# Side-chain swaps in a nanobody against a SWIM-type domain protein

The nanobody covered a mostly helical surface on the SWIM-type domain-containing protein from Ignisphaera aggregans. Leucine, isoleucine, valine and aromatic side chains lay there among lysines and glutamates, with loops and a strand completing the site.

Target sequence: MEYLCREQILQKFTGYDKIEEALNSKRFIVIKCREFKFYVFKGLKRDYIVAPCRFCTCDDFVINYLSRKRENPCYHVVGFKIAEKVNKVVELEVDSKILAKIVEEIVYEGFSSTLRKLLKVHQP

Starting nanobody: QVQLQESGGGLVQAGDSLRLSCAASGRTSSILDMGWFRQAPGKEREFVAGIIWSFGYPHYADFVKGRFTISRDNVKNTVYLQMNSLKPEDTAVYYCAADFLNSTGNSRDYYDYWGQGTQVTVSS

Here is the predicted structure of the unmutated complex.
Amino acid sequence: MEYLCREQILQKFTGYDKIEEALNSKRFIVIKCREFKFYVFKGLKRDYIVAPCRFCTCDDFVINYLSRKRENPCYHVVGFKIAEKVNKVVELEVDSKILAKIVEEIVYEGFSSTLRKLLKVHQP
Amino acid sequence: QVQLQESGGGLVQAGDSLRLSCAASGRTSSILDMGWFRQAPGKEREFVAGIIWSFGYPHYADFVKGRFTISRDNVKNTVYLQMNSLKPEDTAVYYCAADFLNSTGNSRDYYDYWGQGTQVTVSS
Repeated sequence: MEYLCREQILQKFTGYDKIEEALNSKRFIVIKCREFKFYVFKGLKRDYIVAPCRFCTCDDFVINYLSRKRENPCYHVVGFKIAEKVNKVVELEVDSKILAKIVEEIVYEGFSSTLRKLLKVHQP
Repeated sequence: QVQLQESGGGLVQAGDSLRLSCAASGRTSSILDMGWFRQAPGKEREFVAGIIWSFGYPHYADFVKGRFTISRDNVKNTVYLQMNSLKPEDTAVYYCAADFLNSTGNSRDYYDYWGQGTQVTVSS
């Protein structure tokens, strides 16, 4: 996938309020398993798998950006780069069995209850 | 192509306040984040504070939270660092830095452009 975090995006980007809300609500999650990092945006009812600056599984990215050729990607793609810059990414460390369960839940159900259980246990 | 000019450094007493300024020129519309680093003699350069340019979201290193405040002026393309309750340990050269969205690293400490620095000296 093409690298999407380009300077020109900032000039036309309209997702700043959504990114700020997501930062404040701790919606940018990275799940570490050994050397692997798995990025998840935690929505209210749906979770999205994100490759920062490259791809998102949300409808806005797939339908509007990829299919309908909208100029800018969804805010989730850019938001992870901002979240890392400002130290607002929530980090979880799991084994491969738990990671596989989270991925399966997101792919087949659109939502991971396992992820939410883990986030309650790891709350500061 | 961004040029950064710091000002406001100087010699102050412990407990005093000082305000640093950094004016940006050039391709300022593409800036993601502007920030401040410092380097004391014999030490590595360390992050102090940054601000996401598009919506004014500040972020701080753990050690300066509460004493230093970062802010911006969109009209003047200038970032400010208000330093209160200064200690001799704050003695360092302070560098302004700017980062673009397309930077090669996701590191909090990676910035594309740097100013020449301004000396801050805090006597006991």

Numbering is sequential along each chain and follows no antibody scheme. At the start, the binder's CDR1 loop reached target E7, I82 and K85, while CDR2 covered Y16, E20, L23, I82 and V86. CDR3 met target C5, E7 and L10 and made polar bonds to K81, E84 and K85.

All structures and outcomes here were computed, and none came from an assay. Each trial was built on and compared with the best design so far, called the template.

## Trial 1: S30G, I52E, Y111F

Binder S30 lay against target E7, I52 against I82 and V86, and Y111 grazed K85. The variant probably bound the target far worse, by prediction, and was dropped. It could not be placed reliably. A charge against two hydrophobic side chains was a plausible cause, though I52E was not tested alone.

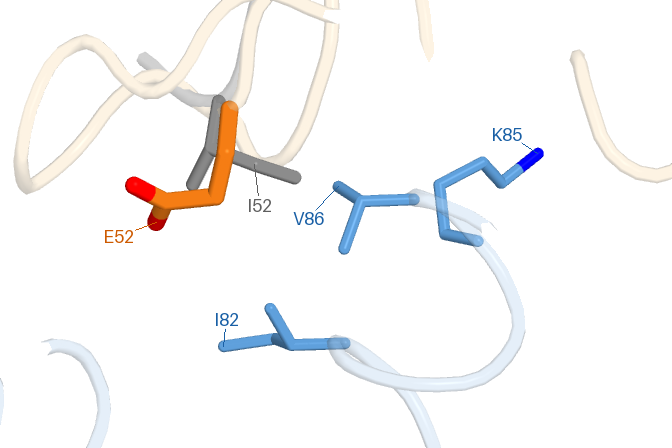
I52E laid onto the template's pose near target I82, K85 and V86, with the old side chain gray, the new one orange and target residues blue. These views use one predicted model apiece and draw its polar contacts as dashes; the text follows the consensus of the predictions, so the two can differ.

## Trial 2: Y57I, N102F

Y57 in CDR2 covered target E20, L23 and V86, while N102 in CDR3 rested on E7. Predicted engagement of the target waned sharply, and the template stood. No dependable new contacts emerged. Isoleucine may have lacked the ring's reach, or phenylalanine may have been a poor neighbor for the acidic E7.

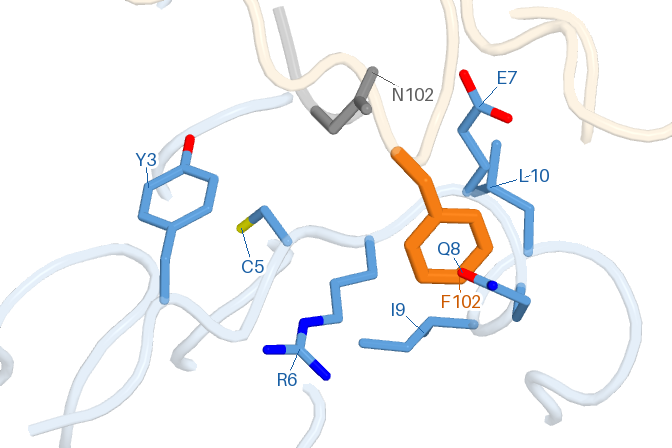
N102F overlaid on the template's pose, with target Y3, C5, E7 and L10.

## Trial 3: L32W, I52T

Binder L32 and I52 both touched target I82, and I52 also met V86. These swaps seemed to leave computed affinity much lower, and neither was kept. The binding position became uncertain. Tryptophan may have been too bulky, or the smaller, more polar threonine may have covered the hydrophobic patch poorly.

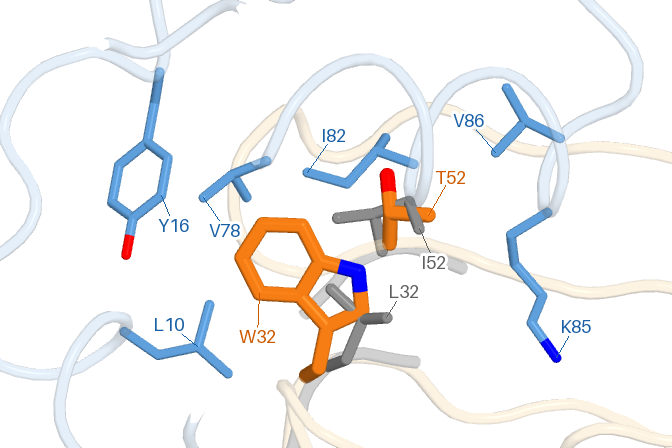
L32W and I52T laid onto the template's pose near target L10, I82 and V86.

## Trial 4: D99M, L101W

In CDR3, D99 formed a salt bridge with target K85, while L101 touched C5 and L10 and made a backbone hydrogen bond to K81. As modeled, the pair appeared to impair binding severely and was discarded. The complex was too uncertain to interpret, but methionine cannot form a salt bridge, and tryptophan may have crowded the site.

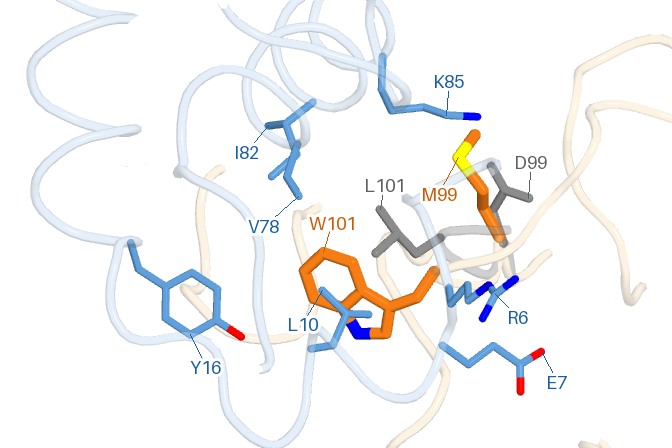
L101W and D99M overlaid on the template's pose, with target E7, L10, I82 and K85.

## Trial 5: R27Y, L32V, Y57V

Binder R27 paired its charge with target E7, L32 met I82, and Y57 spanned E20, L23 and V86. Relative to the template, predicted affinity was greatly lowered, so nothing was carried forward. No trustworthy arrangement emerged. Losing the positive charge or shortening either of the other side chains could have been responsible.

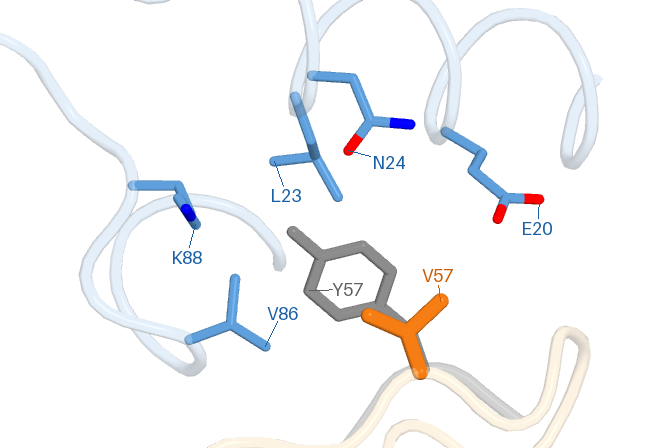
Y57V laid onto the template's pose beside target E20, L23 and V86.

## Trial 6: Y57Q, R108S

Binder Y57 lay across target E20, L23 and V86, and R108 leaned on the loop residue N87. The variant was predicted to bind far worse and was set aside. Its contacts could not be assigned. Every replacement of Y57 had accompanied a large loss, suggesting that its broad ring mattered, although other swaps came along each time.

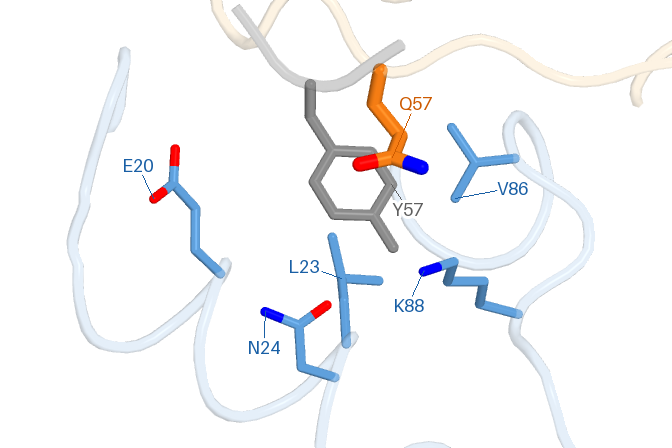
Y57Q with target E20, L23, N24, V86 and K88.

## Trial 7: H59W, D99Q

H59 in CDR2 touched target V86, and D99 in CDR3 paired with K85. Modeled engagement fell steeply, leaving the template unchanged. The variant had no reliable placement. As in trial 4, the charge at binder position 99 was gone, which pointed to the salt bridge, though the larger ring at 59 could also have interfered.

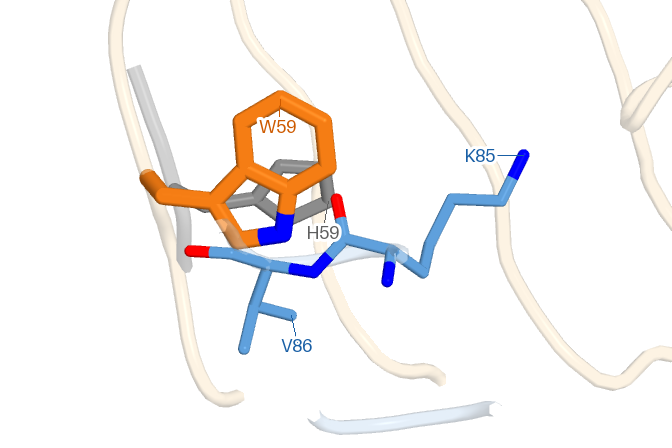
H59W overlaid on the template's pose next to target K85 and V86.

## Trial 8: S103D, T104F

In CDR3, S103 made a backbone hydrogen bond to target K81, while T104 had no consistent partner. The swaps seemed to leave predicted affinity higher, and this variant became the template.

D103 kept the backbone bond, and F104 brushed target Y3 and K81. An acid near a lysine may have helped, as may the added aromatic surface, but such light new contacts did not clearly explain the gain.

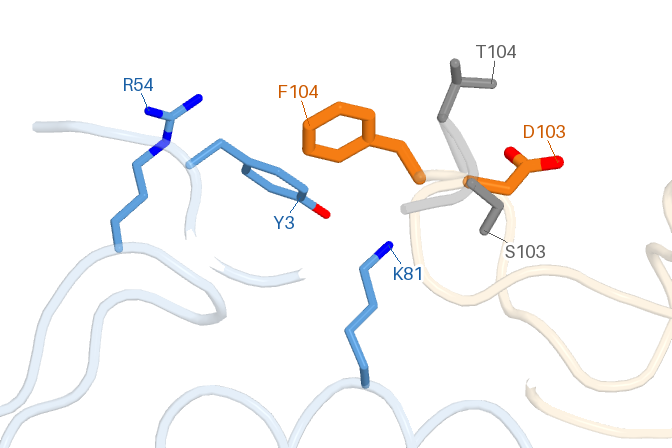
T104F and S103D with target Y3, R54 and K81.

## Trial 9: L32F, L101A, N102D

In the new template, binder L32 rested on target K85, L101 lay against C5, L10 and K81, and N102 skimmed Y3 and C5. Modeled together, the swaps appeared to enhance binding, and all three entered the template.

F32 spread across target L10, K81, I82 and K85. A101 only grazed Y3, C5, L10 and K81, and D102 just reached Y3. Elsewhere, binder S54 gained a hydrogen bond to target Y16, while S30 lost its packing against E7 and Y57 its hydrogen bond to N24. The phenyl ring plausibly suited the hydrophobic residues and the lysines' hydrocarbon stems, and alanine may have made room for it, but no swap was isolated.

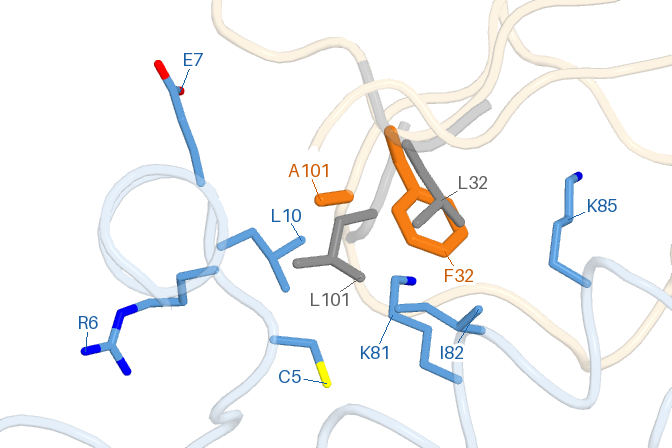
L101A and L32F with target C5, L10, K81, I82 and K85.

## Trial 10: A101L, D103S

Both swaps restored starting residues. Binder A101 had lightly touched target Y3, C5, L10 and K81, and D103 had brushed Y3. Against the template, computed affinity was lowered substantially, so A101 and D103 stayed.

L101 contacted target E7 and L10 and made a backbone hydrogen bond to K81, which S103 grazed. These fuller contacts did not explain the loss. Leucine may have fitted less well once F32 was present, or the charge at 103 may have mattered.

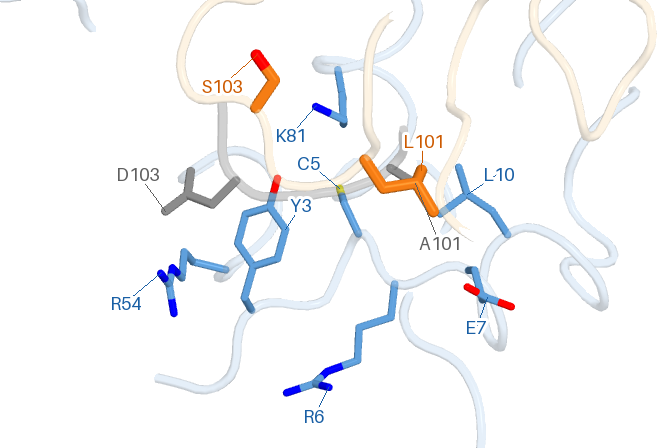
A101L and D103S with target Y3, E7, L10 and K81.

## Trial 11: H59L, N106E

Binder H59 sat against target V86, and N106 lay on E84 and hydrogen-bonded to it. The variant was expected to bind far worse and was not kept. Its position on the target was unresolved. Repulsion between the new glutamate and E84 was a likely reason, although losing the histidine could have contributed.

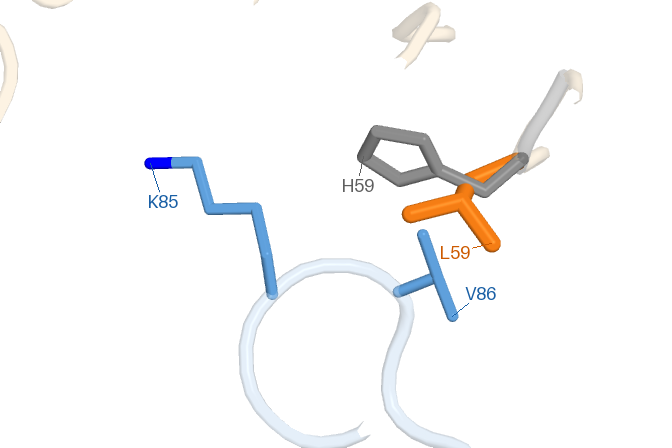
H59L laid onto the template's pose beside target K85 and V86.

## Trial 12: D33E, A101L, D103S

D33 in CDR1 rested on target K85, while A101 skimmed Y3, C5, L10 and K81, and D103 skimmed Y3. Predicted engagement waned greatly, and the template was retained.

E33 still met target K85, L101 touched E7 and L10, and S103 brushed K81. Binder S107 gained a backbone hydrogen bond to K85, but F32 lost contact with L10, hinting that L101 competed with it there. The two reversions had sufficed for a large loss in trial 10, so the effect of D33E remained unknown.

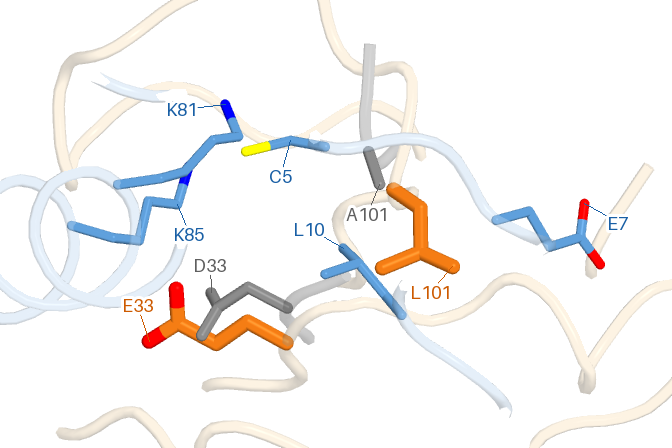
A101L and D33E with target E7, L10, K81 and K85.

## Trial 13: F32I, Y111W

Binder F32 bridged target L10, K81, I82 and K85, and Y111 lay against K85. The swaps seemed to leave modeled affinity far lower and were dropped. New contacts could not be trusted. Branched isoleucine probably could not span the same surface as the flat ring, and tryptophan may have been too large beside K85.

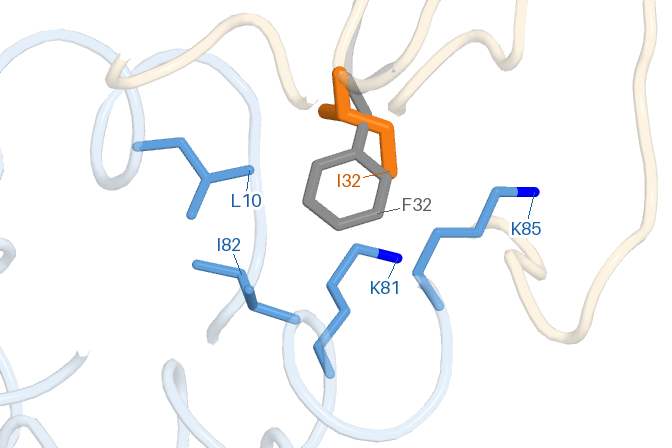
F32I overlaid on the template's pose among target L10, K81, I82 and K85.

## Trial 14: F32Y, I52F, F55Y

These three binder residues converged on target I82. F32 also met L10, K81 and K85, I52 met K85 and V86, and F55 met Y16. The modeled combination appeared to impair binding heavily, so the template stood. No reliable complex emerged. Each swap added bulk around I82, and crowding or burial of the new hydroxyls may have been costly.

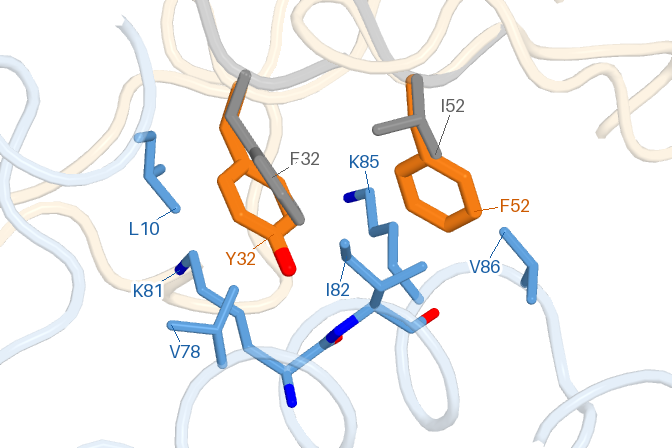
F32Y and I52F laid onto the template's pose near target L10, I82, K85 and V86.

## Trial 15: R108Q, Y111F

In CDR3, R108 touched target N87, and Y111 touched K85. Relative to the template, predicted affinity was raised, and both swaps were carried forward.

Q108 kept target N87 and also reached K85, where F111 remained. Removing a positive charge near that lysine may have eased repulsion, and the hydroxyl at 111 seemed dispensable, though the effects were not separated. In hindsight, Y111F looked the less likely cause of the loss in trial 1.

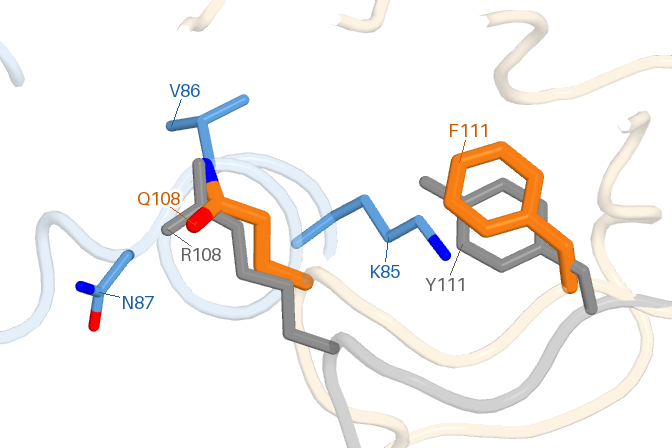
R108Q and Y111F with target K85, V86 and N87.

## Trial 16: F104Y, Q108H

In this template, binder F104 nestled among target Y39, P52, C53, F80, K81 and E84, and Q108 lay against K85 and N87. The variant probably bound far worse, according to the prediction, and was discarded. Its placement was uncertain. The largely nonpolar pocket may not have accommodated a hydroxyl, or histidine may have fitted less well than the flexible glutamine.

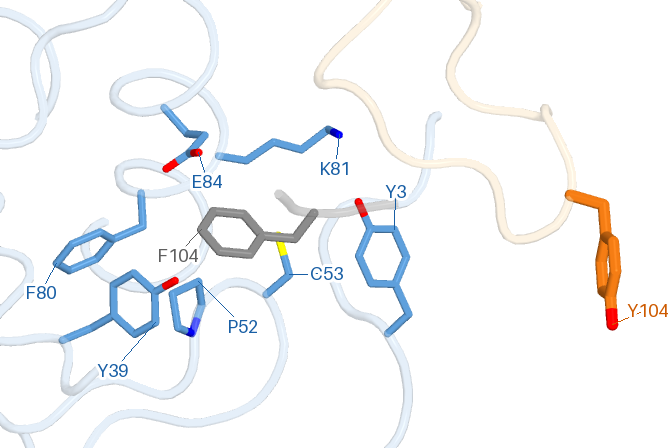
F104Y overlaid on the template's pose among target Y39, P52, C53, F80, K81 and E84.

## The final design and what the target favored

The best design came from trial 15. It carried L32F, L101A, N102D, S103D, T104F, R108Q and Y111F, and was predicted to bind far better than the start, with a confidently modeled interface.

Final nanobody: QVQLQESGGGLVQAGDSLRLSCAASGRTSSIFDMGWFRQAPGKEREFVAGIIWSFGYPHYADFVKGRFTISRDNVKNTVYLQMNSLKPEDTAVYYCAADFADDFGNSQDYFDYWGQGTQVTVSS

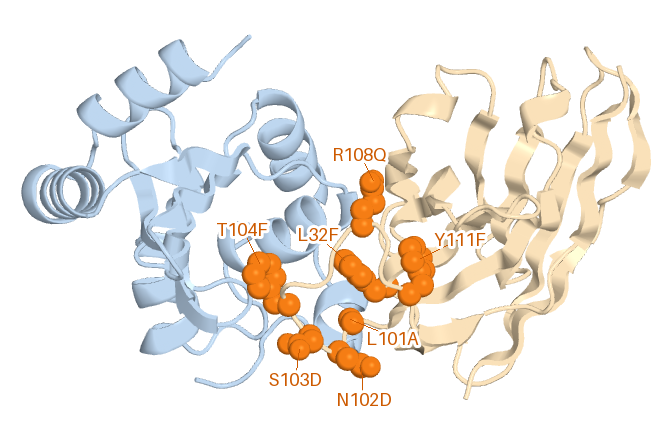
The final complex, with the target pale blue, the binder pale orange and side chains that differ from the start as orange spheres.

The predictions favored close hydrophobic cover of target I82 by binder F32, I52 and F55, with Y57 and H59 over the neighboring V86. Another phenylalanine, at binder position 104, occupied the pocket around target Y39, P52, C53 and F80. Target K85 was the other focus, taking a salt bridge from D99, backbone hydrogen bonds from S107 and Y110, and packing from residues including the neutral Q108 and aromatic F111. Further polar links joined binder R27 and S30 to target E7, S29 to Q11, and S54 to Y16.

With F32 present, the predictions preferred a small alanine at 101 together with an acidic 103, even though leucine at 101 touched the target more fully. They disfavored designs that neutralized D99, removed the ring at 57, made 52 polar or aromatic, put an acid at 106 beside target E84, or replaced phenylalanine with tyrosine at 32 or 104. Because every trial combined swaps, these preferences were firmer for the combinations than for any single residue.